The target was an MmcQ/YjbR family DNA-binding protein from Micrococcales.

Target sequence: MATLDDVRRVLADLPGVTEIENGWGALCWRTKAGQIAWVRAANQSDLDQLAELGQAWPDGTVIAVRVASLDERAALIDEDPDVFFTIPHFRSWPSALLVLDRIDPERLEEVLLDGWILRVPKRVSKAWLSEHGFDE

Starting minibinder sequence: MSEKEIEELMEEIVEELEKRPELAEKFLERMKAYLEAMPPSPKRIAAMDVFDRLLDRLEDVGIDVSKVVKRYMEFLRREERQRQQ

Co-folded model of the target and the binder:
Amino acid sequence: MATLDDVRRVLADLPGVTEIENGWGALCWRTKAGQIAWVRAANQSDLDQLAELGQAWPDGTVIAVRVASLDERAALIDEDPDVFFTIPHFRSWPSALLVLDRIDPERLEEVLLDGWILRVPKRVSKAWLSEHGFDE
Amino acid sequence: MSEKEIEELMEEIVEELEKRPELAEKFLERMKAYLEAMPPSPKRIAAMDVFDRLLDRLEDVGIDVSKVVKRYMEFLRREERQRQQ
């Protein structure tokens, strides 16, 4: 079970990352290239659109995370549908939603690092991963 | 208008506002005003969805949408209270 402190622990010291409130007033981690992760609450449009699909917004703390592709989002959801979901609002936007209360901290770290990699120059991410033993 | 056409239009708007971010607040306030003037309907719900998605994309590229979002959320809260009455 992960918490916002786990998100902060993973992201706070990564190169280029800042923790801010975004334009919706939500806690957000981003670089100059864009948002990596942000707290996401359902609005009425989200609830209505999910209801049309026979779905509901899950209980718990939800964050959005940047993913590499819509295919990656689909794979995350297929692998762990209790944790990952999407909404019609995100249809072509390469982000996924996840329920923090349901994800292992180690899995969360993997997803957040993958998102950070997308938001920094390749030379920066390669250097950091090499220094910290993530070469794969 | 198809979903593909909507997505292409949003991408064009984001690109243009990235070039001239000083125009973003005025453009968004005009879209907001149009939505606020529409009667409640499935058409307005669909238009509000497009507006919400555009706001997310603009936030992501670093354009300040906070003033527009604040005013828009005030409108939505007023509408919710009126539905409860």
């Amino acid at each position: 079970m992960a918490t916002l402190d786990d998100v902060r622990r993973v992201l706070a010291d990564l190169p280029g990352v800042t923790e801010i409130e975004n334009g919706w007033g939500a806690l957000c981690w981003r670089t100059k290239a864009g948002q990596i992760a942000w707290v996401r609450a359902a609005n009425q449009s989200d609830l209505d659109q999910l209801a049309e699909l026979g779905q509901a917004w899950p209980d718990g703390t939800v964050i959005a995370v940047r993913v590499a592709s819509l295919d990656e989002r689909a794979a995350l959801i297929d692998e762990d549908p209790d944790v990952f979901f999407t909404i019609p609002h995100f249809r072509s936007w390469p982000s996924a939603l996840l329920v923090l209360d349901r994800i292992d901290p180690e899995r969360l770290e993997e997803v957040l690092l993958d998102g950070w990699i997308l938001r920094v120059p390749k030379r920066v991410s390669k250097a950091w991963l090499s220094e910290h033993g993530f070469d794969e | 208008m198809s979903e593909k056409e909507i997505e292409e239009l949003m991408e064009e708007i984001v690109e243009e506002l990235e070039k001239r971010p000083e125009l973003a607040e005025k453009f968004l306030e005009r879209m907001k005003a149009y939505l606020e003037a529409m009667p409640p309907s499935p058409k307005r719900i669909a238009a509000m969805d497009v507006f919400d998605r555009l706001l997310d994309r603009l936030e992501d590229v670093g354009i300040d949408v906070s003033k527009v979002v604040k005013r828009y959320m005030e409108f939505l809260r007023r509408e919710e209270r009126q539905r409860q009455q």

All structures and outcomes described here were predicted by computation, and none was measured in an experiment.

The predicted outcome of I63L was no real change in binding compared with the starting design, which served as the reference. Binder residue 63 lay in a loop and made no lasting contact with the target as either isoleucine or leucine. The binder's Asp60 gained a hydrogen bond to target Gln35, without evident benefit, and the mutation was not kept.

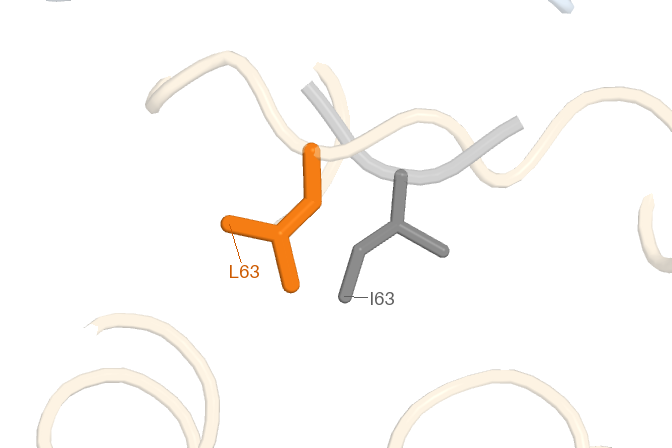
I63L, with the old side chain in gray and the new one in orange; target residues, blue in other close-ups, are too distant to appear. Here and below, any dashes link polar atoms that lie close in one sampled model; the text follows the consensus of the predictions, so the two can differ.

The thing to know about E3Q is that it left the modelled interaction about as strong as before. In binder helix 1, Glu3 had rested against target Arg91 and formed a salt bridge with it. Gln3 made a hydrogen bond instead, while the binder's Glu7 picked up a salt bridge to the same arginine, which may have compensated. The reference kept Glu3.

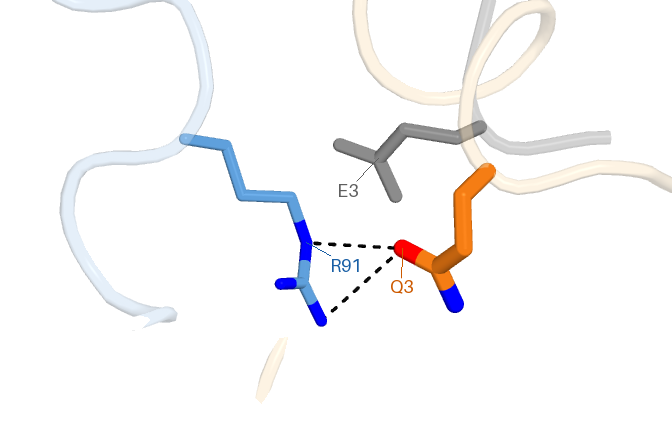
E3Q beside target Arg91.

Binding was evaluated for R57A, which was predicted to hurt it. Arg57, in binder helix 3, had lain against Trp93 in a target loop. A long arginine side chain can cover an aromatic ring in a way that alanine cannot, so lost packing was a plausible cause. The mutant could not be placed reliably on the target and was dropped.

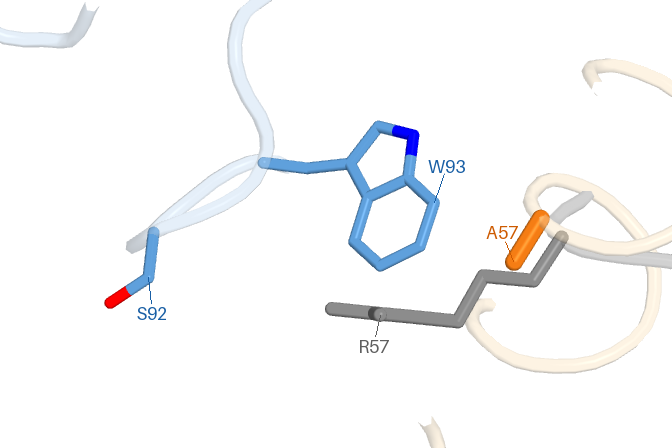
R57A with target Ser92 and Trp93.

In the computational screen, E59K was predicted to weaken binding greatly. Glu59 in binder helix 3 had touched target Asn22, hydrogen-bonded to the backbone of target Gly23, and used its own backbone to bond with target Arg30. The mutant gave no dependable complex and was rejected. A lysine side chain cannot accept a hydrogen bond as a carboxylate does, and its positive charge was probably unwelcome near Arg30.

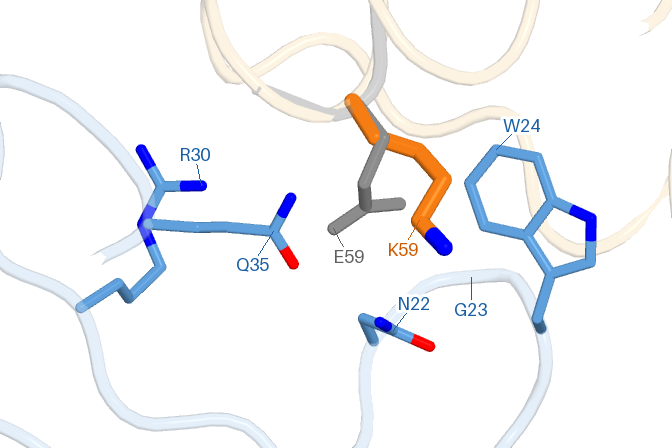
E59K overlaid on the reference pose, with target Asn22, Gly23, Trp24, Arg30 and Gln35.

The outcome of K70E was a loss of predicted binding. Lys70, in binder helix 4, had no persistent contact with the target, and the mutant's placement was uncertain, so the contacts did not explain why this charge reversal mattered. Lys70 stayed.

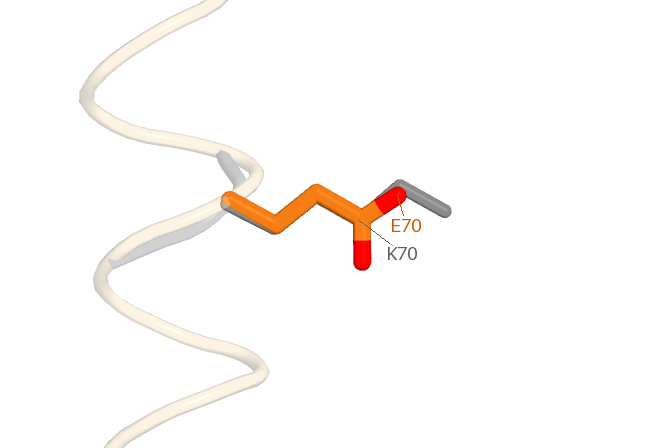
K70E overlaid on the reference pose, with no target residue near enough to draw.

The point to note about D56K is that it weakened the computed interaction. Asp56 in binder helix 3 had nestled against target Trp24 and His89, forming a hydrogen bond with the histidine. The longer, oppositely charged lysine probably could not reproduce that arrangement, though no trustworthy structure emerged to show it. Asp56 was retained.

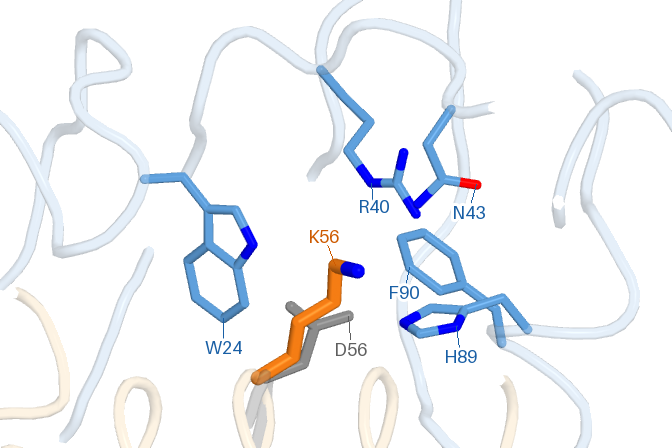
D56K superimposed on the reference pose, with target Trp24, Arg40, Asn43, His89 and Phe90.

Binding was computed for L55S, and the mutation hurt it. Leu55 in binder helix 3 had provided a nonpolar surface for Trp24, a target loop residue. Small, polar serine would offer the indole ring much less to lean on, which likely accounted for the loss. The mutant had no well-defined binding position and was set aside.

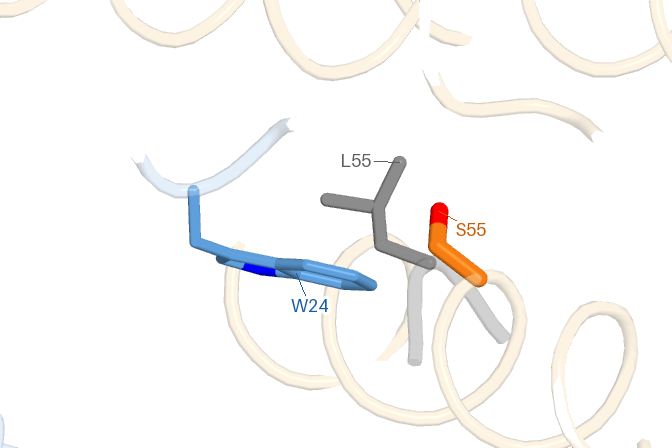
L55S next to target Trp24.

In the screen, D60K was predicted to weaken binding severely. Asp60 in binder helix 3 had formed a salt bridge with target Arg119 and sat against target Trp93. It had also hydrogen-bonded to the backbone of target Gln35 and, through its own backbone, to target Arg30. Lysine would bring a positive charge near both arginines, suggesting that repulsion replaced attraction. No reliable complex was obtained, and Asp60 remained.

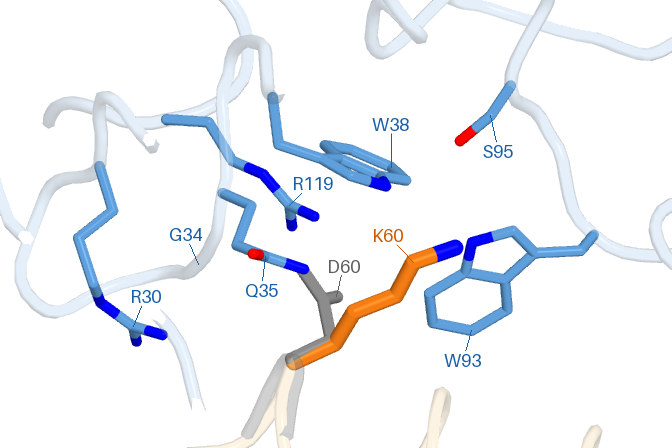
D60K laid onto the reference pose, with target residues including Arg30, Gln35, Trp93 and Arg119.

The result of R53A was a loss of modelled binding. Arg53 in binder helix 3 had pressed against target His89 and Arg91, despite sharing the latter's positive charge. Alanine would remove both the repulsion and the packing, and the result suggested that the packing mattered more. The mutant's contacts could not be established, and it was not adopted.

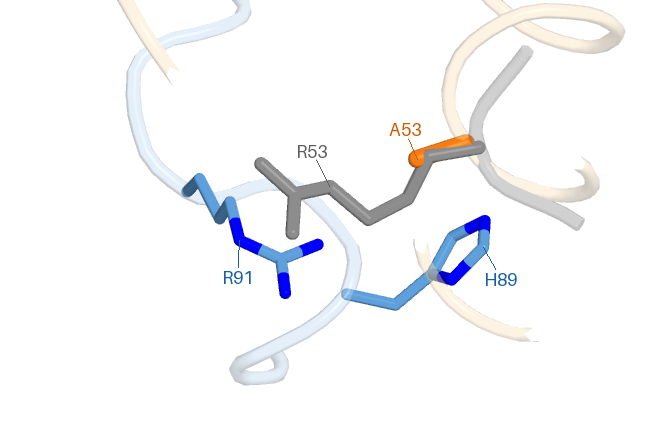
R53A with target His89 and Arg91.

The thing to know about E7A is that it left predicted binding essentially alone. Glu7 in binder helix 1 had contacted and hydrogen-bonded to target Ser92, whereas alanine only grazed it. That bond apparently contributed little, as is common where water can supply an alternative partner. The reference was unchanged.

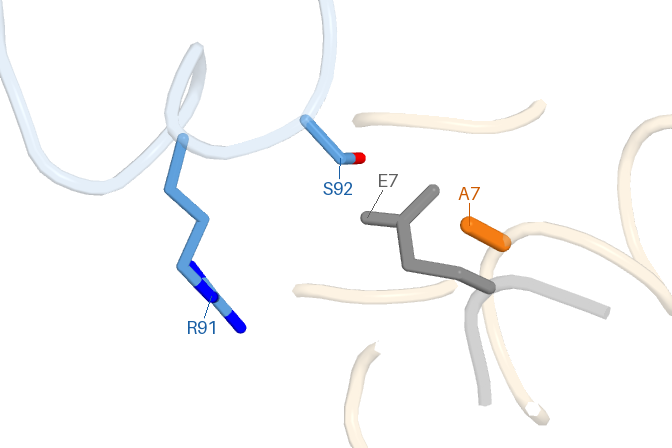
E7A near target Arg91 and Ser92.

Binding was evaluated for L55Q/D56P/R57A, which hurt it in the prediction. These consecutive residues of binder helix 3 had together contacted target Trp24, His89 and Trp93, and the mutant found no convincing position on the target. Proline could also have distorted the helix. R57A had already been unfavorable alone, but the share owed to each mutation could not be separated, and none was kept.

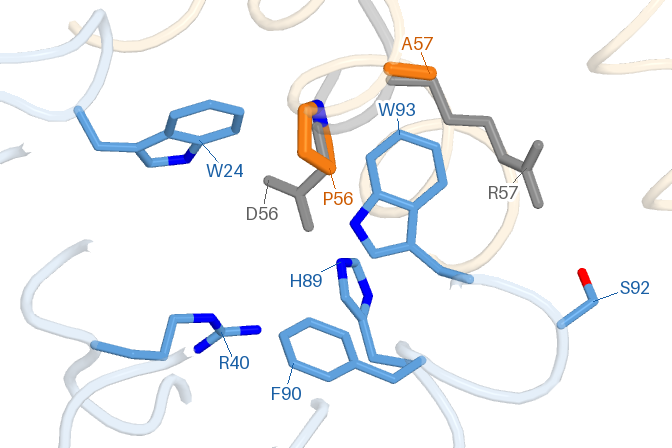
D56P and R57A from the triple mutant, overlaid on the reference pose, with target residues including Trp24, His89 and Trp93.

In the computational screen, E7Q/L55K/D60A was predicted to weaken binding. The mutations altered the binder's partner for target Ser92, put a charge where leucine had met target Trp24, and removed the carboxylate paired with target Arg119. Since E7A had been tolerated, the latter two were the likelier causes, although neither was isolated and the bound structure was uncertain. The mutant was discarded.

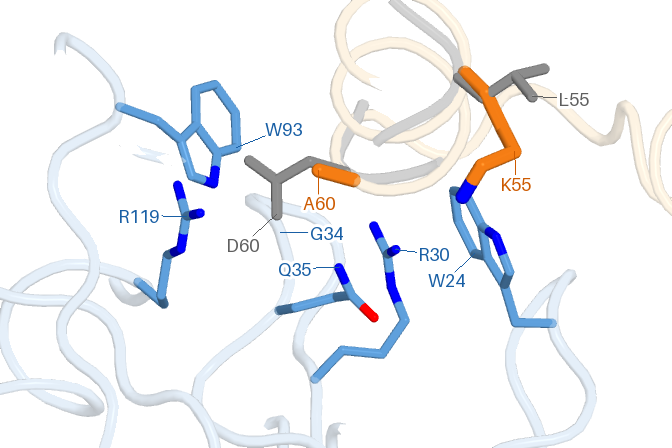
L55K and D60A from the triple mutant, overlaid on the reference pose, with target residues including Trp24, Arg30, Trp93 and Arg119.

The outcome of R57H was a drop in expected binding, with no dependable model of the complex. Histidine is aromatic, but it is shorter than arginine and mostly uncharged. Together with R57A, this suggested that the binder needed arginine's reach or charge beside target Trp93. The starting design remained the reference.

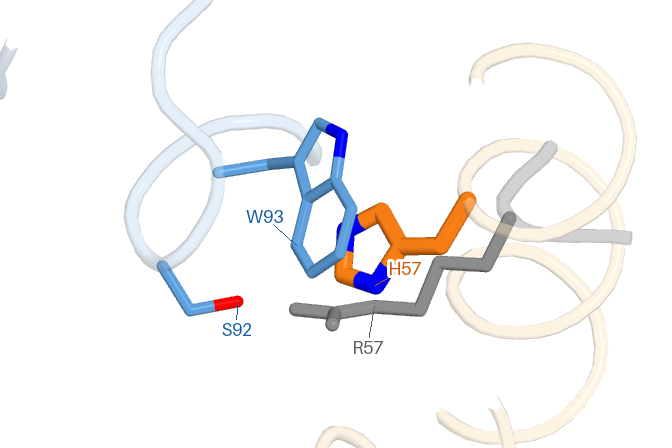
R57H with target Ser92 and Trp93.

The point to note about D52E is that it strengthened the predicted interaction. This residue of binder helix 3 only brushed target Trp24, Asn43 and His89, both before and after it was lengthened by one methylene group. The binder's Asp60 gained a hydrogen bond to target Gln35, but that had also happened with I63L to no effect, so the contacts left the gain unexplained. The D52E mutant became the reference.

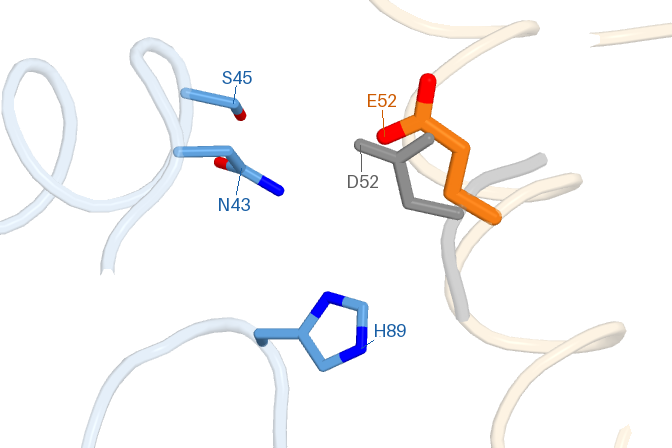
D52E with target Asn43, Ser45 and His89.

Binding was computed for M73Q on this new reference, and the mutation helped it. Met73 in binder helix 4 had leaned on target Trp24, while the more polar glutamine hardly reached it. Elsewhere, binder Asp49 gained a hydrogen bond to target His89, the backbone of binder Glu59 re-formed its bond to target Arg30, and binder Asp56 traded packing against target Trp24 for Trp93. Binder Glu7 lost its packing against target Arg91 and a bond to the backbone of target Ser92. The benefit may have come from this wider resettling of the interface. M73Q was carried forward alongside D52E.

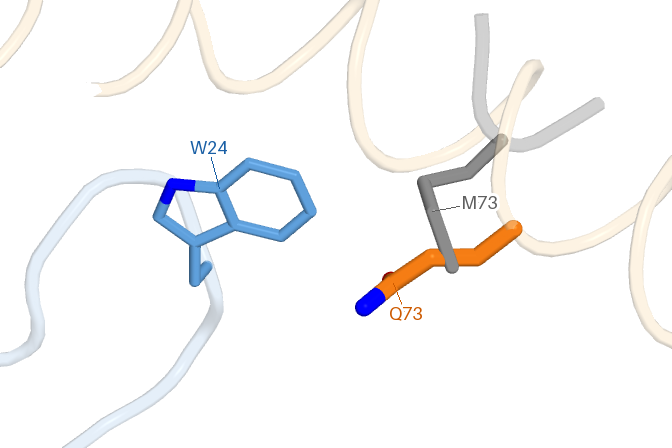
M73Q beside target Trp24.

In the screen, S66K was predicted to leave binding about unchanged. Ser66 in binder helix 4 had skimmed target Gly23, and lysine added only a faint contact with target Glu21, forming no salt bridge despite their opposite charges. Binder Asp56 also lost its packing against target Trp93. The reference remained D52E/M73Q.

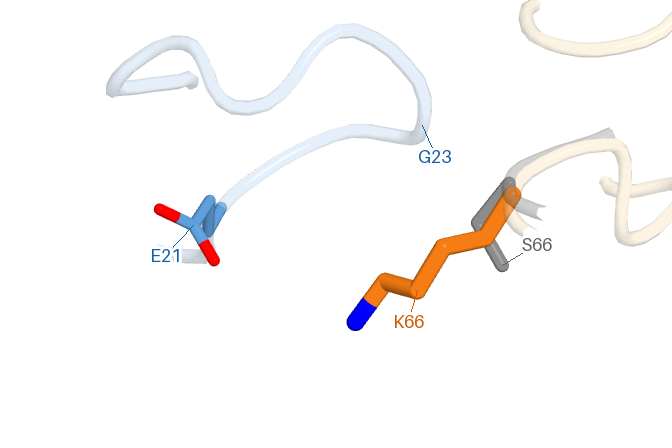
S66K near target Glu21 and Gly23.

The outcome of L55Q was a large loss of predicted binding. The binder's Gln55 still lay against target Trp24, and its Gln73 now did too, while the backbone of its Asp60 lost the hydrogen bond to target Arg30. Merely touching the tryptophan was evidently not enough. Serine and glutamine differ in size yet both fared poorly, which pointed to leucine's hydrophobic character as the important property. Leu55 was kept.

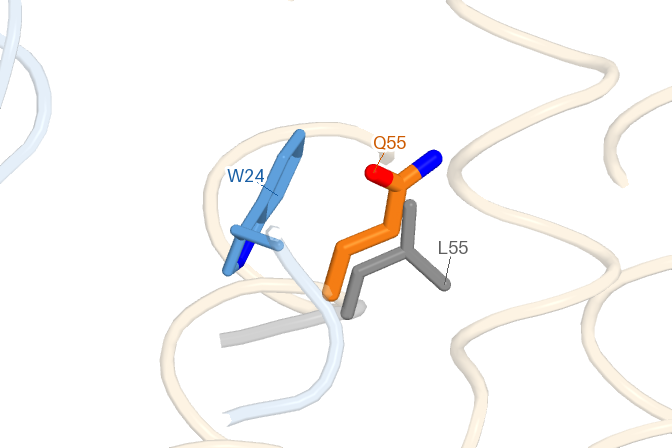
L55Q next to target Trp24.

The thing to know about K32L/D49L/Q73R is that it strengthened the modelled interaction. Residue 32, in binder helix 2, had no sustained target contact in either form. In helix 3, Asp49 gave up hydrogen bonds to target Gln49 and His89 and a salt bridge to target Arg91, and the new leucine settled against target Ser45 and Gln49. In helix 4, Arg73 lay along target Trp24 and hydrogen-bonded to its backbone, where glutamine had made only glancing contact. Binder Glu52 also gained a hydrogen bond to target Ser45, and binder Asp56 gained packing against target His89. The new contacts plausibly outweighed those lost, but no single mutation could be credited. All three were kept.

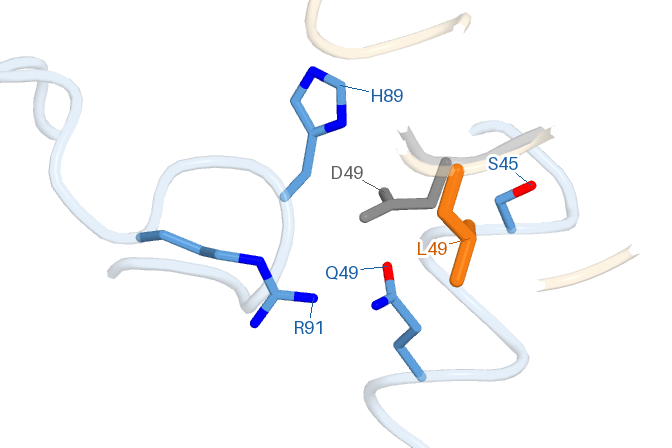
D49L from the triple mutant, with target Ser45, Gln49, His89 and Arg91.

This mutant was the best design overall. It carried K32L/D49L/D52E/M73R relative to the starting design, was predicted to bind far better than that design, and had a confidently modelled interface.

Final sequence: MSEKEIEELMEEIVEELEKRPELAEKFLERMLAYLEAMPPSPKRIAAMLVFERLLDRLEDVGIDVSKVVKRYREFLRREERQRQQ

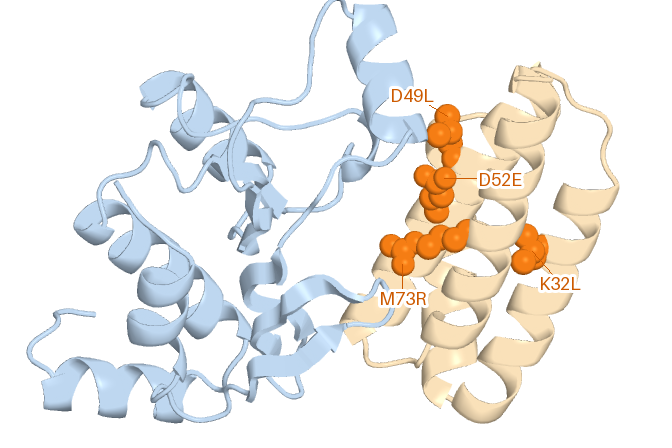
The whole final complex, with the target in pale blue, the binder in pale orange and the side chains that differ from the start as orange spheres.

Against this target, the predictions favored an interface carried by binder helix 3. They called for acidic side chains at Glu59, facing target Asn22, Gly23 and Arg30, at Asp60, paired with target Arg119, and at Asp56, beside target Trp24 and His89. They also favored hydrophobic Leu55 against target Trp24, and the long side chains of Arg53 and Arg57 against target His89 and Trp93, respectively.

Around that core, glutamate was preferred to aspartate at binder position 52, where it ultimately hydrogen-bonded to target Asn43 and Ser45. In helix 4, Val69 and Arg73 added packing around target Trp24, although Val69 was never varied and Arg73 was favored only in combination with binder Leu32 and Leu49. Binder positions 3, 7, 63 and 66 tolerated the single mutations tried without gaining from them.

The changes to avoid, according to the predictions, were above all a positive charge at binder position 59 or 60 and a polar residue at 55, especially glutamine. Shortening Arg53 or Arg57 and reversing the charge of Asp56 or Lys70 were also disfavored.